An antibody Fv against the archaeal transcription factor Pcc1

The surface of Pcc1 that this binder covers is made of β-strands, an adjoining helical stretch and nearby loops, and it presents both hydrophobic and charged side chains. The binder is an antibody Fv with a heavy and a light variable domain. The structures and binding effects described here all come from computation, and none has been measured.

Target sequence: MSQNNSFSIKSIIELQFKTSQIRDISYNSFLPEFTKLQTKRSEVYMEKKDDSTIVFKIKSNDITAFRASINEIISFGKVIDNTLRIVDNS

Starting binder: VH: QVQLVESGGGLVQPGGSLRLSCAASGFTSVGGYRSWVRQAPGKGLEWVSAISFSGGSTYYADSVKGRFTISRDNSKNTLYLQMNSLRAEDTAVYYCARSIYDEFEPTGLDVWGQGTLVTVSS VL: QSALTQPASVSGSPGQSITISCTGTSSDVESYNYVSWYQQHPGKAPKLMIYGVSTRPSGVSNRFSGSKSGNTASLTISGLQAGDEADYYCSSTEDDTGVTVFGTGTKVEIK

Here is the predicted structure of the unmutated complex.
């Protein structure tokens, strides 16, 4: 079924980390979950940038698909943040 | 070392089928479009097909619609082209390629494989 | 679907500038907002030289530049060198449909 959209949403989200080691750990934690960021109405691209950044680039066919993609990134970011606190406390 | 490696080419009779594979390795990025482009011996480039990362968008040249099917298995980092009802004019080197990230379209093919030869002949 | 029209060959002397044209029908280049250029040496896979009409990917010499005017895209190679001798293809992709068309190809010769 074809989609009837009058616009698309393109966005860039940068997650900046204190060190390259923390960035690399976080990137590797995102990889298994990356498929969950994809929908038929959203394309998501993820890459390492610089020493300490993960960049997500998102193209969504509508606002609902965009919100879903953002929510998944936020939710997984919370899991990573909690995991990093446990490592720091040991 | 970012690489795309095609396989599955060979000699096939008209009306036959082949499945091409393209394995990806060495990428520090994930997502984005993958494409198939072919080149008949001594001829120019011809776009064949493209697919989004999710598989939700697929595109085909008119010359292959209904006969070829593009797919990908993201868990294996592999792109496929199922070619059915092959014809002599499908004889070509088949390249897989990745679209550059900046455009969000199946354009700007910045990483190419070395190609695999498909020969359709009696 | 029709290919984009390119001259069959263009020649130049070392150090000169040459321009390769890529012309569609009145709707092809205008409808296809994304124009790319590829260089192909014999027996090799194509290499992306320009995307998005005028953007150079990392690692491509600034001797290569792209532009578009109306129905025609152009690739200019300045400071022509022996290593520039190759086939060059343009392509255009339409935003919403993802339909892509390659040009007919241009052989660049150094004389």

Residues are numbered sequentially along each chain, without an antibody numbering scheme. Binder residues are marked heavy or light, and Pcc1 residues are marked target. In the starting model, heavy CDR-H1 lies against target Tyr27, Phe34 and the strand from Tyr45 to Glu47. CDR-H2 meets target Phe34, Gln38 and Glu43, while CDR-H3 reaches target Tyr45, Lys10, Lys57 and Lys59. Each step edits the best design so far, called the parent, and is compared with it.

1. Heavy F53Y, E103G and E105D are evaluated together, and the result is predicted to be a tighter binder than the parent. In CDR-H2, heavy Tyr53 keeps the contacts of phenylalanine with target Phe34 and Gln38 but loses a backbone hydrogen bond to target Glu43. In CDR-H3, heavy Glu103 only grazes target Lys10, whereas the glycine that replaces it makes a backbone hydrogen bond to target Lys57. Shortening heavy Glu105 to aspartate removes its salt bridge with target Lys59 and leaves it without a steady partner. The pose shifts, and the backbone of heavy Ser29 gains a hydrogen bond to target Tyr27. The benefit cannot be assigned to any one edit, and all three are carried forward.

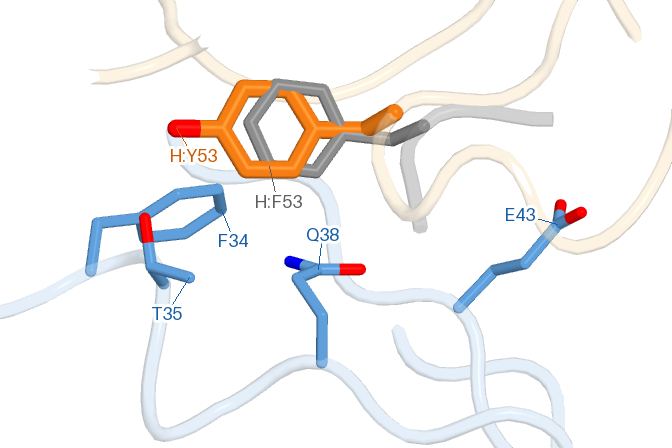
Heavy F53Y beside target Phe34, Thr35, Gln38 and Glu43, with the old side chain in gray, the new one in orange and target residues in blue. Each close-up shows one of several predicted models, with close polar atoms joined by dashes; only those that persist from model to model count as bonds in the text.

2. Taken alone, the heavy S54G variant is expected to bind about as tightly as the parent. Serine at this CDR-H2 position only brushes target Gln38, and glycine does the same. The hydroxyl therefore seems to contribute little in this pose. The parent stays as it is.

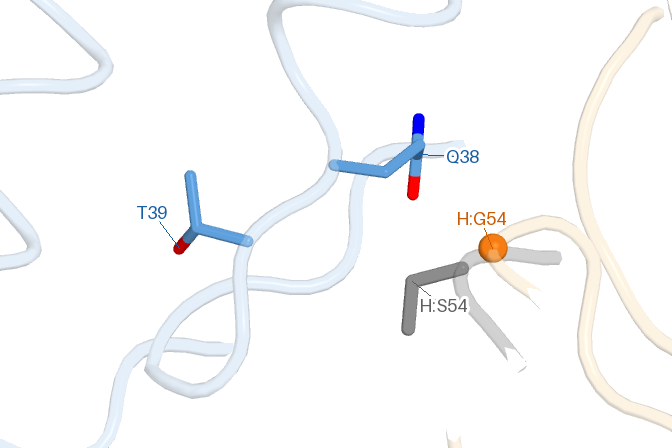
Heavy S54G near target Gln38 and Thr39.

3. For heavy G31V with light S27Y and Y32L, the computed effect on binding is unfavorable. In the parent, heavy Gly31 of CDR-H1 makes slight contact with target Phe34, Val44 and Tyr45, and neither of the CDR-L1 residues has a steady target partner. The variant cannot be placed reliably on the target, so its contacts are unknown. Crowding by a branched valine where glycine had no side chain is plausible, but the light-chain edits may also matter. All three are discarded.

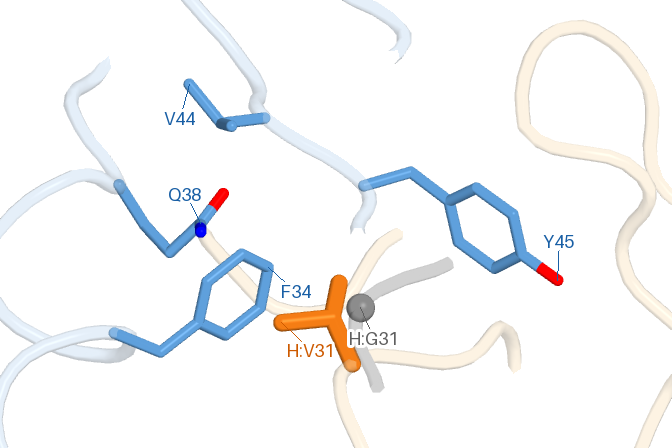
Heavy G31V with target Phe34, Gln38, Val44 and Tyr45.

4. Introduced into the binder, heavy Y53D lowers the predicted affinity. The tyrosine ring rests against target Phe34 and Gln38, and with aspartate the model finds no dependable binding position. A short, charged side chain is a poor substitute for a ring against phenylalanine, and it may also be repelled by the nearby target Glu43. Heavy Tyr53 is retained.

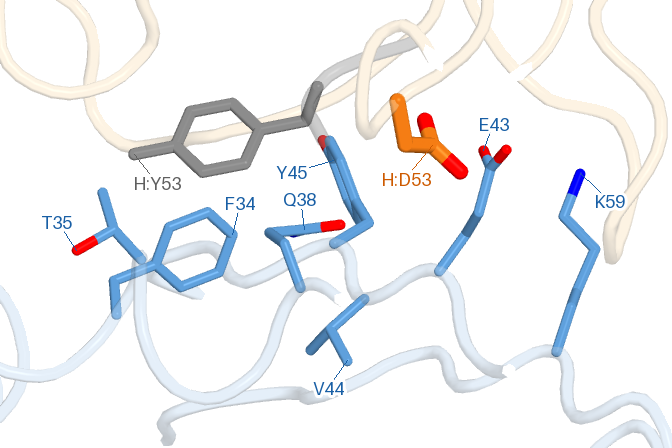
Heavy Y53D with target Phe34, Thr35, Gln38, Glu43, Val44, Tyr45 and Lys59.

5. Heavy F104T renders the binder more potent in the prediction. The phenylalanine in CDR-H3 spreads across target Lys10, Ser11, Ile12, Lys57, Ile58 and Lys59. Threonine touches only target Lys57 and Lys59 and preserves the backbone hydrogen bond to the latter. Around it, heavy Asp105 gains salt bridges with target Lys10 and Lys59, and light Asp95 of CDR-L3 gains a backbone hydrogen bond to target Lys59. Removing the ring probably lets the binder's acidic residues approach the lysines, which would explain how a side chain that covers less surface can serve better. This variant becomes the parent.

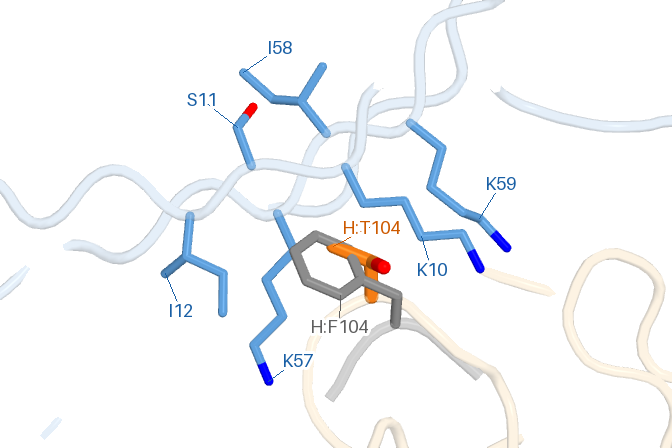
Heavy F104T over target Lys10, Ser11, Ile12, Lys57, Ile58 and Lys59.

6. According to the prediction, heavy T104R makes the binder worse at holding the target. Arginine lies against target Lys10 and gives up threonine's contacts with target Lys57 and Lys59, including the backbone hydrogen bond. It brings both bulk and positive charge into a cluster of lysines, and either could account for the loss. Threonine stays.

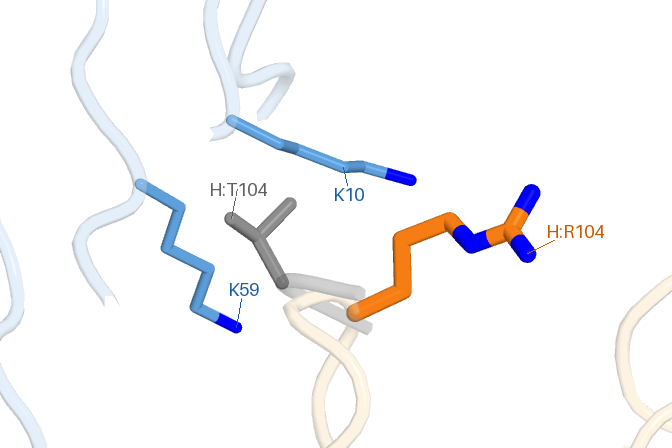
Heavy T104R near target Lys10 and Lys59, with the old binder laid onto the new pose.

7. The combination under evaluation is heavy S52G, S57V and G103F, and it is modelled as a far looser binder than the parent. The two CDR-H2 serines are only marginally in touch with target Glu43, while heavy Gly103 hydrogen-bonds through its backbone to target Lys57. No trustworthy arrangement of the complex emerges after the edits. A ring in place of glycine could disturb the shape of CDR-H3, and losing the hydroxyls could make CDR-H2 less suited to a glutamate, but these possibilities cannot be separated. None of the edits is kept.

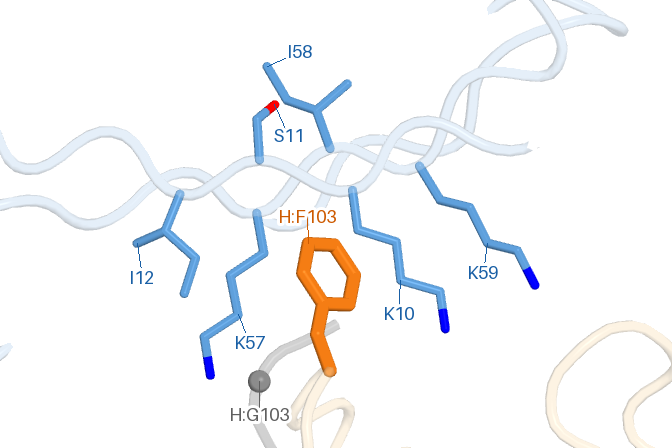
Heavy G103F with target Lys10, Ser11, Ile12, Lys57, Ile58 and Lys59.

8. On its own, the heavy G103E variant, which restores the starting residue, is expected to bind less tightly than the parent. Glutamate touches target Ile12 and replaces glycine's backbone hydrogen bond to target Lys57 with a salt bridge. The pose shifts, and heavy Tyr101 also reaches that lysine. However, heavy Thr104 loses its contact with target Lys57 and its hydrogen bond to target Lys59, and heavy Asp105 loses its salt bridge with target Lys10. The new ion pair apparently fails to repay the disturbance to its neighbors, so glycine remains.

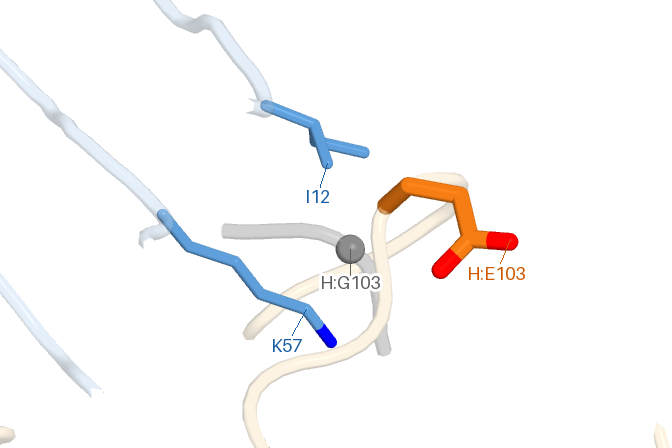
Heavy G103E beside target Ile12 and Lys57.

9. For heavy S52N, the computed effect on binding is favorable. Serine hardly reaches target Glu43, whereas asparagine lies against it and forms a hydrogen bond. The amide extends farther than the hydroxyl and is a good donor to a carboxylate, so it probably closes a small gap between CDR-H2 and the target strand. No other contact change is evident, and the edit passes into the parent.

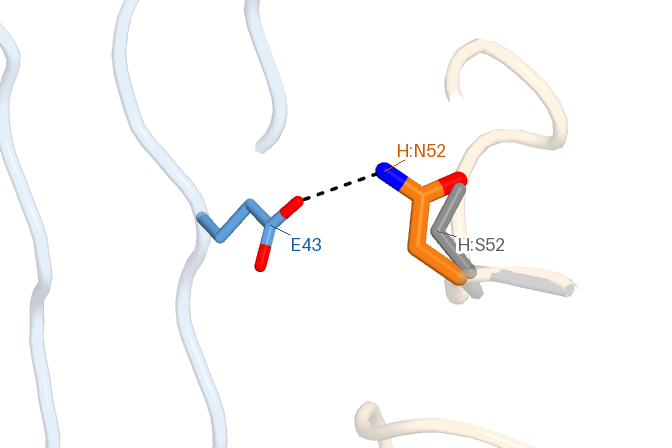
Heavy S52N next to target Glu43.

10. Introduced into the parent, heavy T104A leaves the predicted affinity about the same. Threonine here touches target Lys10, Lys57 and Lys59. Alanine keeps the contacts with target Lys10 and Lys59 but lacks the backbone hydrogen bond to the latter. Heavy Gly103 also loses its hydrogen bond to target Lys57, while heavy Asp105 settles against target Lys10. Read with the phenylalanine and arginine variants, this suggests that small size matters more at this position than threonine's hydroxyl. The parent keeps threonine.

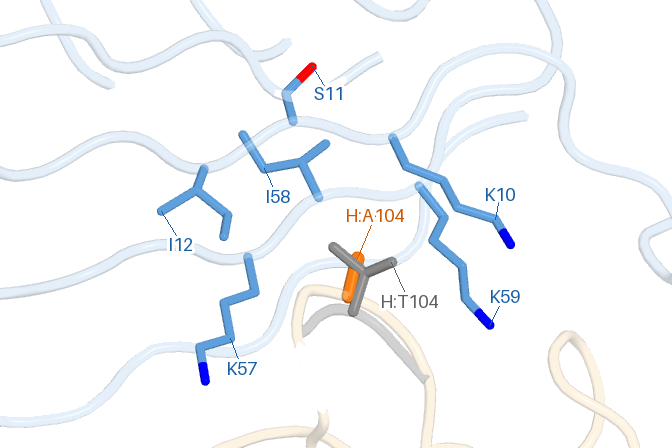
Heavy T104A over target Lys10, Ser11, Ile12, Lys57, Ile58 and Lys59.

11. Heavy V30F renders the binder less potent in the model. This CDR-H1 valine nestles among target Leu31, Phe34 and Met46, and its backbone hydrogen-bonds to the backbone of the methionine. Phenylalanine preserves that bond and the contacts with target Leu31 and Phe34, but it reaches target Tyr27 instead of resting on target Met46. Both side chains are hydrophobic, so the likely difference is fit, with the compact valine better matched to the site between helix and strand. The edit is dropped.

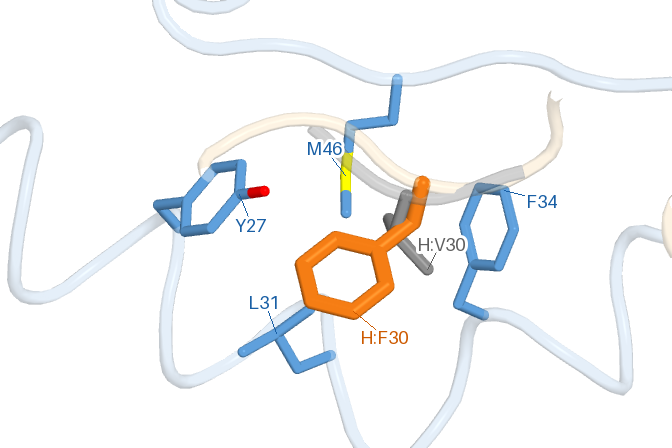
Heavy V30F among target Tyr27, Leu31, Phe34 and Met46.

12. According to the prediction, heavy Y53L and T104W together with light T97H make the binder worse at holding the target. Heavy Leu53 keeps neither of tyrosine's contacts with target Phe34 and Gln38. Heavy Trp104 extends to target Ser11 and Ile12 as well as the lysines, but loses the backbone hydrogen bond to target Lys59. Light His97 gives up threonine's faint contact with target Gln3. The pose shifts, and heavy Ser54 gains a hydrogen bond to the backbone of target Val44. Meanwhile heavy Asn52 no longer rests against target Glu43, and light Asp96 loses its contact with target Phe7 and its salt bridge with target Lys10. The result agrees with a preference for a ring at heavy position 53 and a small residue at heavy position 104, though it isolates neither. The parent is unchanged.

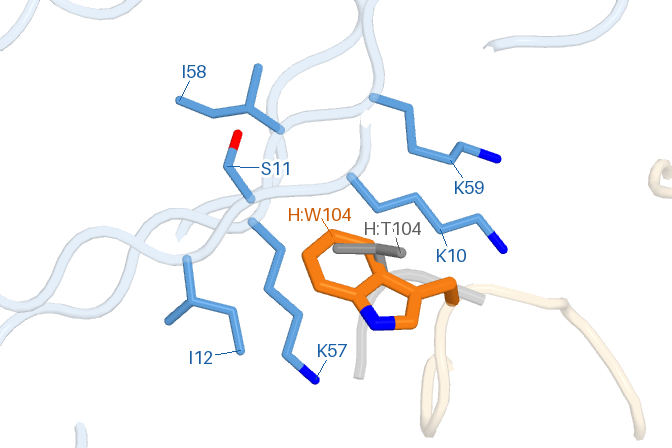
Heavy T104W over target Lys10, Ser11, Ile12, Lys57, Ile58 and Lys59.

13. Heavy G31I is evaluated alone, and the result is predicted to be a far looser binder than the parent. Isoleucine turns glycine's glancing contacts with target Phe34 and Tyr45 into firm ones, but the pose shifts. Heavy Thr28 loses its backbone hydrogen bond to target Tyr27, along with its backbone pairing and other contact with target Lys48. The added side chain seems to wedge CDR-H1 away from the strand, and valine may act similarly in step 3. Glycine is retained.

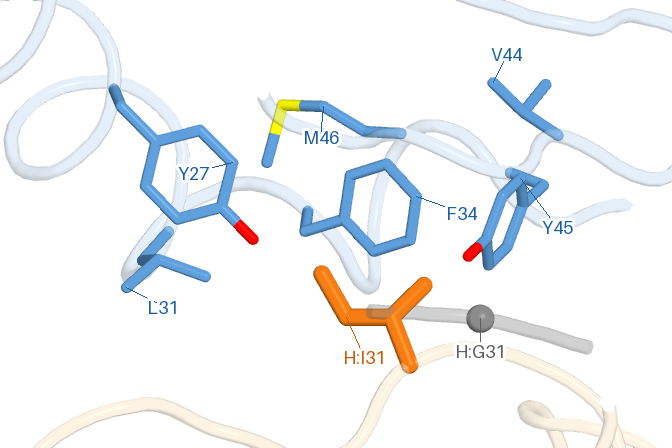
Heavy G31I with target Tyr27, Leu31, Phe34, Val44, Tyr45 and Met46.

14. Taken alone, the heavy T28Q variant is expected to bind about as tightly as the parent. Like threonine, glutamine lies against target Lys48 and pairs with it backbone to backbone. It adds another hydrogen bond to that lysine but loses the backbone hydrogen bond to target Tyr27. The gain and the loss may simply offset each other, and the edit is not adopted.

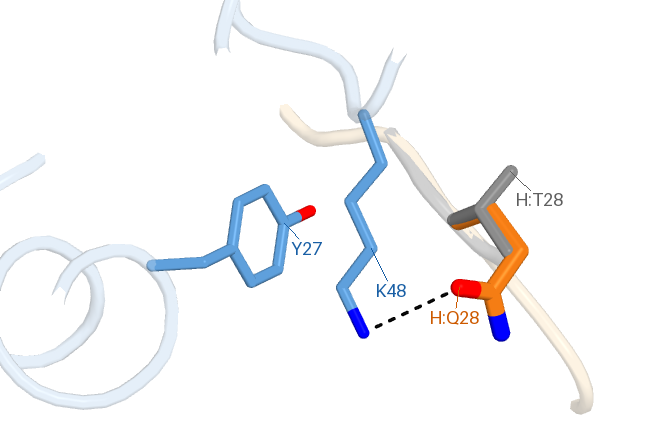
Heavy T28Q beside target Tyr27 and Lys48.

15. For heavy S54T, the computed effect on binding is roughly neutral. With its extra methyl group, threonine leans against target Gln38, which serine scarcely meets. Elsewhere, heavy Asn52 sits less snugly on target Glu43, and light Asp96 loses a backbone hydrogen bond to target Lys59. As glycine also makes little difference in step 2, this position appears tolerant of small residues. Serine stays.

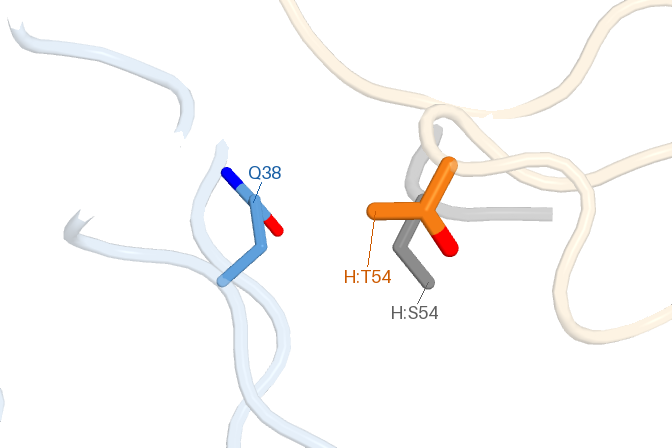
Heavy S54T next to target Gln38.

16. Introduced into the binder, heavy Y101L improves the predicted affinity. Tyrosine at this CDR-H3 position rests on target Tyr45, while leucine touches both target Tyr45 and Lys57. A branched aliphatic side chain may fit better between the aromatic ring and the hydrocarbon stem of the lysine. Heavy Thr104 loses its backbone hydrogen bond to target Lys59, which, as in step 10, appears dispensable. The edit is carried forward.

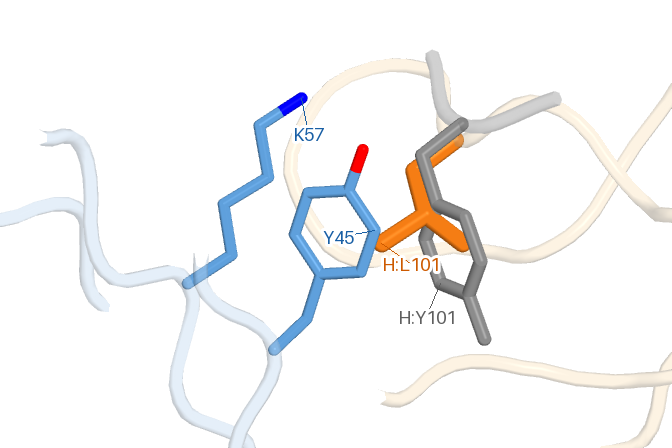
Heavy Y101L with target Tyr45 and Lys57.

17. Light V35I renders the binder neither clearly more nor less potent in the prediction. Neither valine nor isoleucine at this CDR-L1 position makes steady contact with the target, so little effect is unsurprising. Light Asp96 loses its backbone hydrogen bond to target Lys59, with no evident cost. The parent is kept.

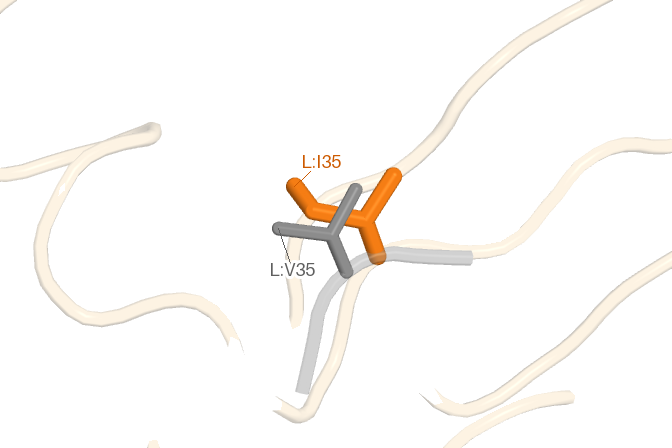
Light V35I, with no target residue close enough to be drawn.

The best design overall is the one from step 16, which carries heavy S52N, F53Y, Y101L, E103G, F104T and E105D. It is predicted to bind far better than the starting binder, although confidence in its modelled interface is only moderate.

Final binder: VH: QVQLVESGGGLVQPGGSLRLSCAASGFTSVGGYRSWVRQAPGKGLEWVSAINYSGGSTYYADSVKGRFTISRDNSKNTLYLQMNSLRAEDTAVYYCARSILDGTDPTGLDVWGQGTLVTVSS VL: QSALTQPASVSGSPGQSITISCTGTSSDVESYNYVSWYQQHPGKAPKLMIYGVSTRPSGVSNRFSGSKSGNTASLTISGLQAGDEADYYCSSTEDDTGVTVFGTGTKVEIK

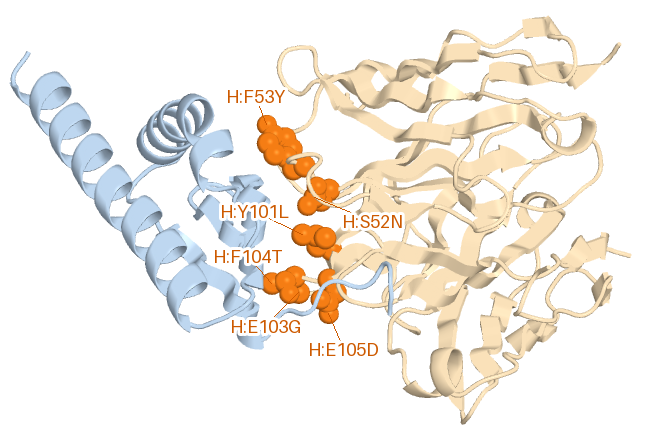
The whole final complex, with the target in pale blue, the binder in pale orange and the side chains that differ from the start as orange spheres.

Along the target strand from Met46 to Lys48, the predictions favor a close-lying CDR-H1, held by backbone hydrogen bonds from heavy positions 28 and 30. Heavy position 28 accepts threonine or glutamine. Heavy position 30 does better with a compact valine than with phenylalanine against target Leu31, Phe34 and Met46, and heavy position 31 is best left as glycine. In CDR-H2, the models favor an aromatic ring at heavy position 53 against target Phe34 and Gln38, and an asparagine donor at heavy position 52 for target Glu43, which heavy Tyr33 also hydrogen-bonds in the final design.

At target Tyr45 and Lys57, the predictions favor leucine at heavy position 101. Over the lysine cluster they favor glycine at heavy position 103 and a small residue, threonine or alanine, at heavy position 104. This appears to leave room for heavy Asp105, light Asp95 and light Asp96 to pair with target Lys10, and for light Asp96 to reach target Lys59 as well. The changes to avoid are added bulk at heavy positions 30, 31 and 103, a large or positive side chain at heavy position 104, and aspartate at heavy position 53. On this surface, a new local contact is predicted to be of little use when it displaces the contacts around it.